Client: The target is the antitoxin Xre-like helix-turn-helix domain-containing protein from Alteromonadaceae.

Target sequence: MTRHDRTVEQPEQFDTAQVAKTSLKVFFNICDKWGLNTDEALRLMGEPSRDTFTKWKQGGATKLTQDQLARVSITLGVYKALRLLFPTTEQAHGWINKPSTHFGGKPAREYFCIGNLTNMLDLRKYLDSVIHSN

Starting minibinder: MSEEEEYDDIIEMLVNAVGEDINLSDEQIEELLKDARKYREKIKDFTAKALKNLILYMIRRARELKKQQ

In silico complex, binder last:
């Protein structure tokens, strides 16, 4: 069949939409697990218009930009790191809401949900360092 | 819940989202999950590119499974 990855013979517009919808479903699932409100989720995704965000929540996304997909990937990375660090899902999902010495006594949720890429990447890198410090 | 399979709930969430969109049966979802977990073992970092390629793999595999019924 094909020797390598994806081929151009598949409907790219359908695949592009499916990537966007699948990414967003998982992103919103994680946001729900962490208890994030709508404004926080908007900031994580780089503040698309509220009309766009409403369409995303209804399953109407047709494409994510590279920046938006990167934001989803960083969020998944943080989620994975927390699941590695804690023995129960309750502890993993709750950690982002707890005060953190590393973040000046404030929850990591506040730092992460400012939504600039630097903060999002900083949280991911911090959690990676905690996993690998031993 | 301390096994490697517990860390696959990201994969499970992605598979369920794809399966819901393509209307896979429960048996097809289980097969997709098995294949997606093998693919995921090759991913060291969840970059934007890796996430996109993982989802594209899942979509392609789901279509194949749908056709085999």
């Amino acid at each position: 069949m094909t020797r390598h990855d994806r081929t151009v013979e598949q409907p790219e517009q359908f695949d592009t939409a499916q990537v966007a919808k699948t990414s967003l479903k998982v992103f919103f699932n994680i946001c729900d697990k962490w208890g994030l409100n709508t404004d926080e989720a908007l900031r994580l995704m780089g503040e698309p218009s509220r009309d766009t965000f409403t369409k995303w929540k209804q399953g109407g996304a047709t494409k994510l930009t590279q920046d938006q997909l990167a934001r989803v990937s960083i969020t998944l990375g943080v989620y994975k790191a927390l699941r590695l660090l804690f023995p129960t899902t309750e502890q993993a999902h709750g950690w982002i809401n707890k005060p953190s010495t590393h973040f000046g006594g404030k929850p990591a949720r506040e730092y992460f949900c400012i939504g600039n890429l630097t903060n999002m990447l900083d949280l991911r890198k911090y959690l990676d360092s905690v996993i690998h410090s031993n | 819940m301390s096994e490697e399979e517990e860390y696959d709930d990201i994969i499970e969430m992605l598979v369920n989202a794809v399966g819901e969109d393509i209307n896979l049966s429960d048996e097809q979802i289980e097969e997709l999950l098995k294949d997606a977990r093998k693919y995921r073992e090759k991913i060291k970092d969840f970059t934007a590119k890796a996430l996109k390629n993982l989802i594209l793999y899942m979509i392609r595999r789901a279509r194949e499974l749908k056709k085999q019924q």

Consultant: All the structures and binding outcomes we discuss are computed by a model rather than measured.

Client: Do the mutations Y7A and Q68E hurt the minibinder's binding?

Consultant: No, predicted binding is essentially unchanged. In helix 1, Y7 rests against target L84, while alanine only grazes target R83, so the ring seems dispensable. Binder position 68, in helix 3, makes no lasting contact either way. The starting design remains the reference, our best so far.

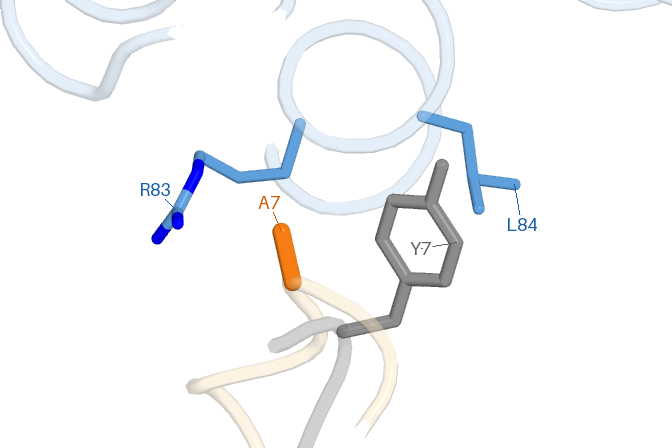
Y7A is shown near target R83 and L84, with the old side chain gray, the new one orange and target residues blue. Dashes in these pictures mark polar contacts in a single prediction; the text counts only contacts that most of the models share.

Client: Do D9K and E20A undermine what the reference already does well?

Consultant: Yes, they undermine predicted binding. In helix 1, D9 hydrogen-bonds to target Y79 and forms a salt bridge with target R83. Lysine loses both and puts a positive charge beside that arginine. E20A also removes a salt bridge, to target K25, so either mutation could be responsible. Neither is kept.

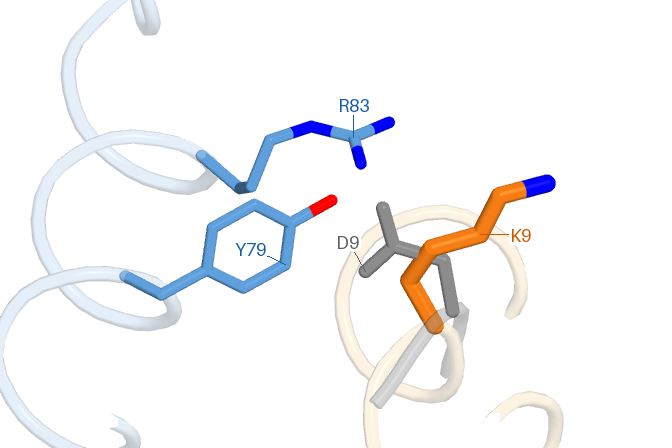
D9K is shown with target Y79 and R83.

Client: True or false: A17T with L56F would cost some binding.

Consultant: True, the model predicts a loss, so both are dropped. Binder position 17 in helix 1 still touches target T22 and K25, and position 56 in helix 3 still touches target D15 and V19. The contacts don't explain this result.

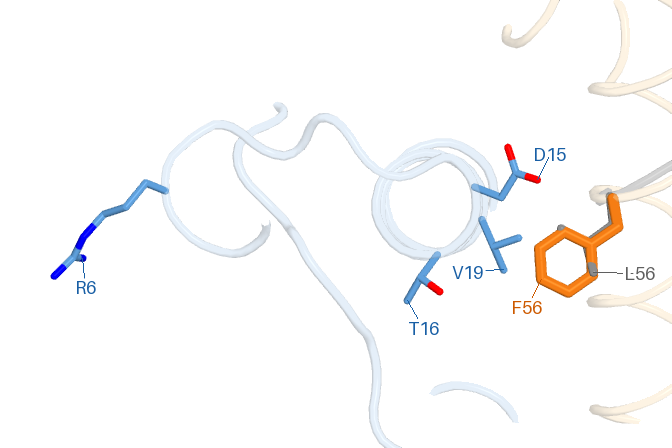
L56F is shown with target R6, D15, T16 and V19.

Client: Which better describes the M1P and E6V mutant: stronger than the reference, or weaker?

Consultant: A stronger binder in the prediction, and the new reference. Neither original residue holds a steady contact. Now the terminal proline meets target P87, and V6 in helix 1 nestles against target K80, R83 and L84. Added nonpolar packing plausibly helps, since even lysine and arginine have greasy stems, though neither mutation can be credited alone.

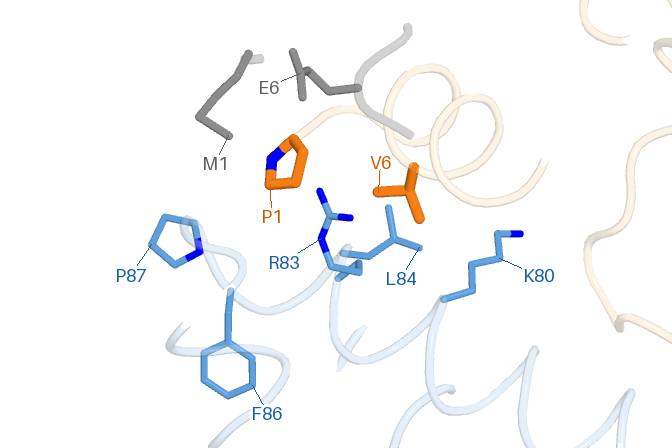
M1P and E6V are shown near target K80, R83, L84 and P87, with the old binder overlaid on the new pose.

Client: If F46I were made, would binding suffer?

Consultant: No, it is actually expected to improve. In the loop before helix 3, F46 lies against target L76 and K80. Isoleucine keeps both and adds target S73, while the backbone of binder K44 gains a hydrogen bond to target K80. The smaller, branched side chain may let the loop settle better. This mutant becomes the reference.

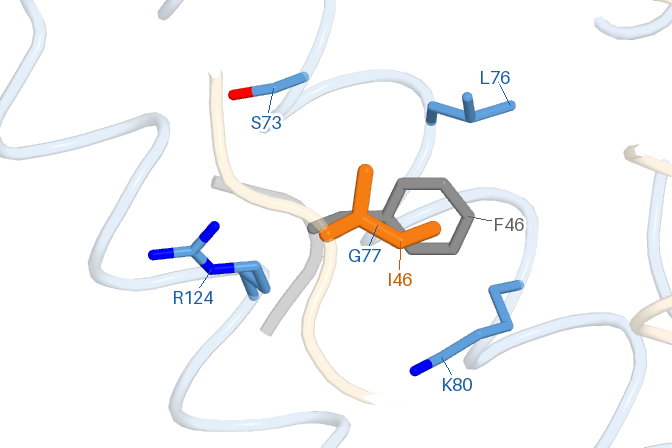
F46I is shown with target S73, L76, G77, K80 and R124.

Client: Do A17K and R63N hurt binding?

Consultant: No, modelled binding barely moves. K17 keeps alanine's contacts and also reaches target K21, while N63 in helix 3 gives up a salt bridge to target D15. Elsewhere, binder E3 gains a bridge to target K80 and binder E20 loses its own. These shifts may offset one another. The reference stays.

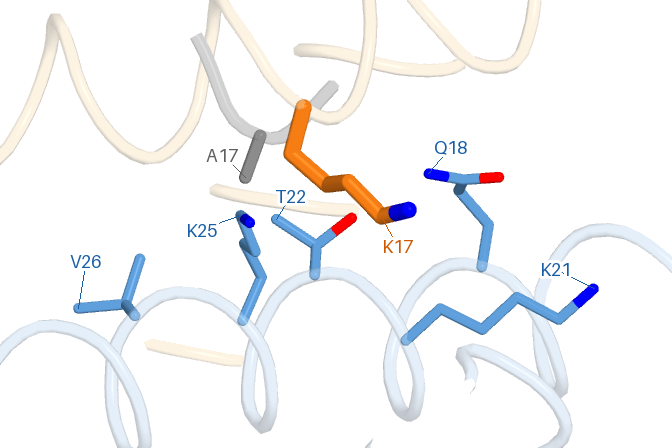
A17K is shown with target K21, T22 and K25.

Client: Do D9E and D21L undermine the reference's hold on the target?

Consultant: No, the mutant is predicted to keep pace, and is not adopted. E9 preserves the hydrogen bond to target Y79 and the bridge to target R83, suggesting either acid serves. In helix 1, L21 trades a salt bridge with target K25 for packing against target K21, T22 and K25.

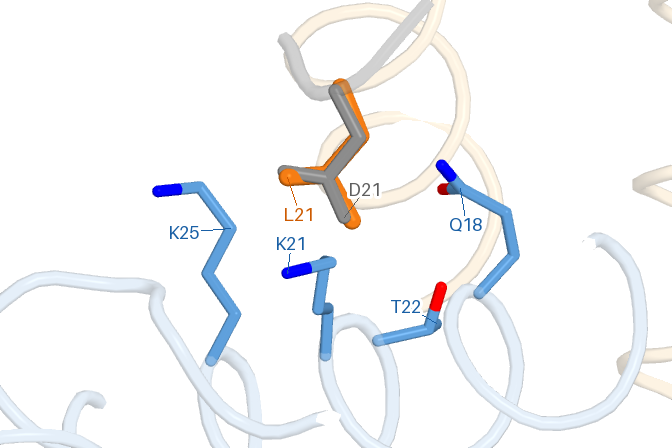
D21L is shown with target Q18, K21, T22 and K25.

Client: True or false: L51M with L56F would cost some binding.

Consultant: False; computed binding is retained, and the reference stands. In helix 3, M51 adds target L69 and L76 to leucine's contacts with target V72 and S73, but binder A48 and K52 each lose contact nearby. F56 keeps the same partners. Its tolerance here hints that A17T caused the earlier loss, though the backgrounds differ.

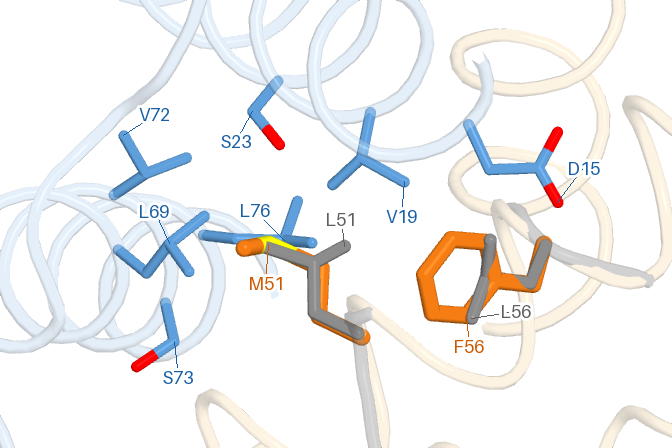
L51M and L56F are shown with target D15, V19, L69, V72, S73 and L76.

Client: Is the I10F mutant a stronger binder than the reference, or a weaker one?

Consultant: A far weaker one, the model says, and it is discarded. I10 in helix 1 fits against target L76, Y79 and K80; phenylalanine keeps only L76. Binder D9 and L14 also lose packing against target Y79 and V26, respectively. The ring is probably too bulky for this spot and disturbs its neighbours.

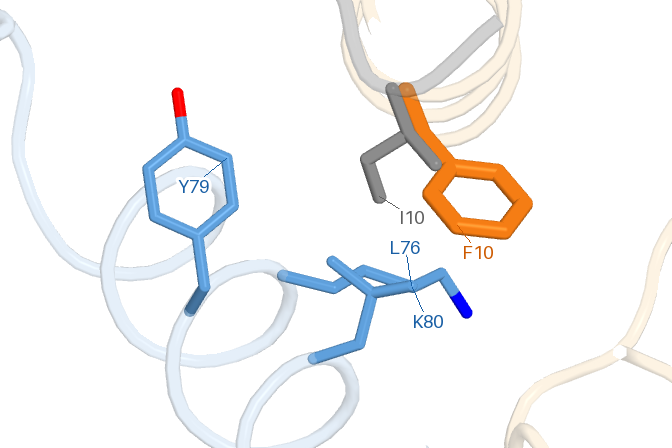
I10F is shown with target L76, Y79 and K80.

Client: If D9Q and I43D were made, would binding suffer?

Consultant: Yes, it is predicted to suffer, so neither is kept. Neutral Q9 hydrogen-bonds to target R83 but loses the salt bridge and the contacts with target Y79. In helix 2, I43 only brushes target K80, and aspartate has no steady partner. This fits a preference for an acid at binder position 9, although I43D may contribute.

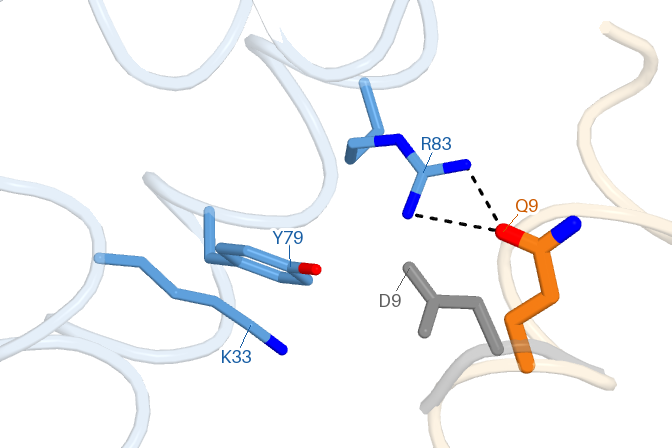
D9Q is shown with target K33, Y79 and R83.

Client: Do E20Q and K52H hurt binding?

Consultant: No, expected binding is much the same. Q20 lies against target K25 without the salt bridge, suggesting that charge pair is optional. In helix 3, H52 keeps lysine's contact with target L69 and adds target V19. The reference is unchanged.

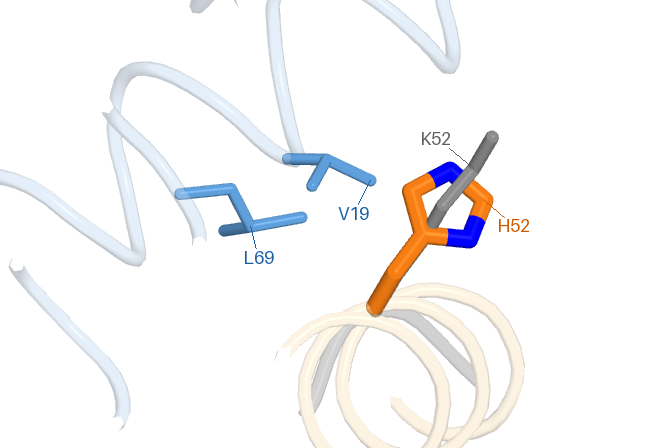
K52H is shown with target V19 and L69.

Client: Do M13Y and E20D undermine what the reference does well?

Consultant: Yes, they weaken modelled binding and are left behind. M13 in helix 1 sits against target V26, I30 and Y79. Tyrosine leaves the first two and hydrogen-bonds to target K33 and Y79, perhaps a poor exchange for hydrophobic packing. The shorter D20 hardly reaches target K25, however, so the blame may be shared.

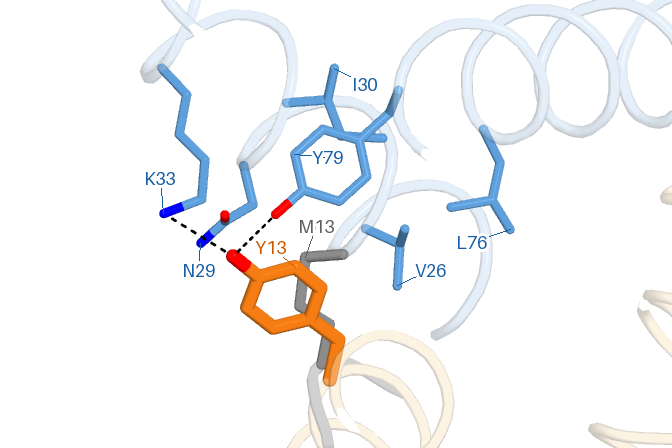
M13Y is shown with target V26, I30, K33 and Y79.

Client: True or false: K52I would cost some binding.

Consultant: False; binding is retained in the prediction. Isoleucine touches target L69 as lysine does, so the charge seems unnecessary. The reference keeps K52.

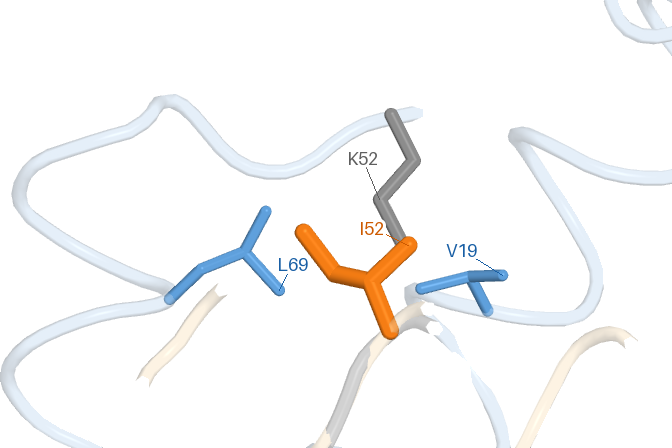
K52I is shown with target V19 and L69.

Client: Which describes the R63I mutant: stronger or weaker?

Consultant: Neither; it is predicted to bind equivalently. A salt bridge with target D15 gives way to nonpolar contact with target F14, apparently an even trade. The reference keeps R63.

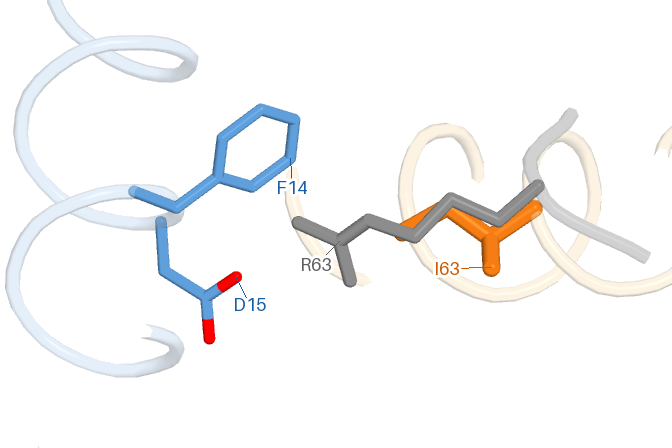
R63I is shown with target F14 and D15.

Client: If L56I were made, would binding suffer?

Consultant: No, it is expected to hold steady. Both isomers rest against target D15 and V19, so exact shape seems to matter little here. The reference keeps L56.

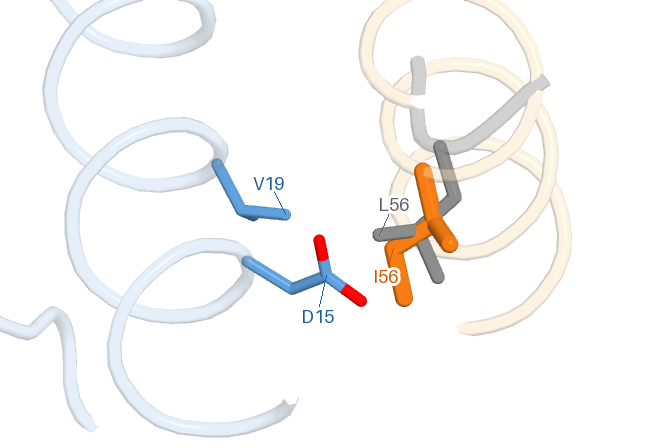
L56I is shown with target D15 and V19.

Client: Do D21I and A48P hurt binding?

Consultant: No, computed binding is about the same, and neither is adopted. I21 replaces the salt bridge to target K25 with packing against target Q18, K21 and K25. P48 still meets target L69 and A70, but touches target S73 without alanine's backbone hydrogen bond. Proline may be tolerated because it sits at the start of helix 3.

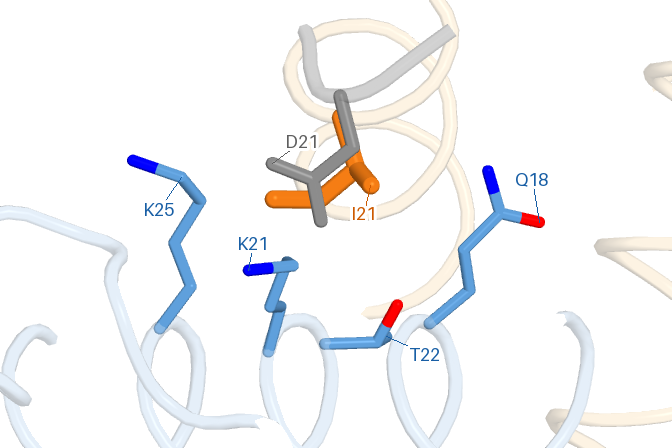
D21I is shown with target Q18, K21, T22 and K25.

Client: Does I55A undermine the reference's binding?

Consultant: No, it keeps pace in the model. I55 in helix 3 spans target V19, T22 and S23, whereas alanine reaches only V19. New salt bridges, from binder E3 to target K80 and binder D45 to target R124, may compensate. The reference stays.

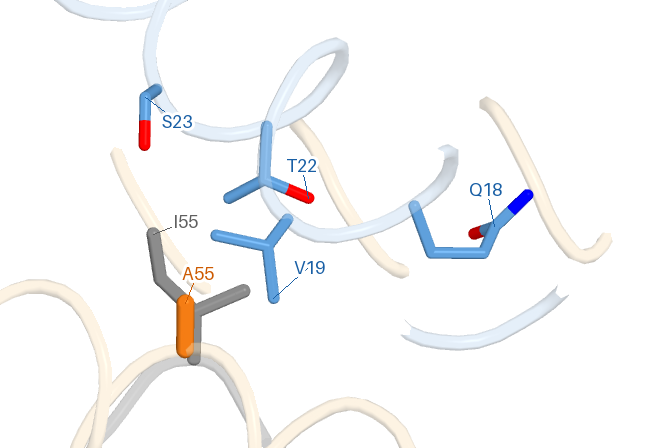
I55A is shown with target Q18, V19, T22 and S23.

Client: Which design is best overall?

Consultant: The one carrying M1P, E6V and F46I. It is predicted to bind far better than the start, with a confidently modelled interface.

Final sequence: PSEEEVYDDIIEMLVNAVGEDINLSDEQIEELLKDARKYREKIKDITAKALKNLILYMIRRARELKKQQ

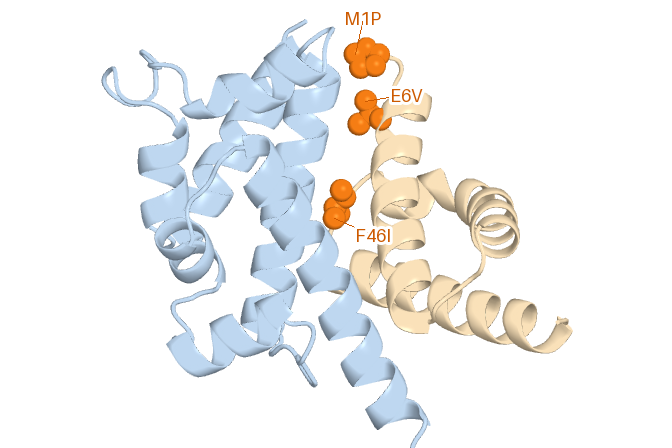
The whole final complex shows the target in pale blue and the binder in pale orange, with the side chains changed by M1P, E6V and F46I as orange spheres.

Client: What does this target want from a binder?

Consultant: The predictions favor well-fitted nonpolar side chains around target L76, Y79 and K80, with isoleucine preferred over phenylalanine at binder positions 10 and 46. They also favor binder P1 and V6 together, extending the packing toward target L84 and P87. Paired mutations suggest keeping an acid at binder position 9, facing target Y79 and R83, and a flexible hydrophobic residue at 13, facing target V26 and I30.

Helix 3 covers target V19 and the stretch from L69 to S73 more forgivingly: binder positions 48, 51, 52, 55, 56 and 63 all accept some substitution without predicted gain, as does 21 in helix 1. Above all, the predictions argue against a bulky ring at binder position 10. Less certainly, they disfavor losing the acid at 9, tyrosine at 13, threonine at 17, aspartate at 43, and a residue at 20 too short to engage target K25.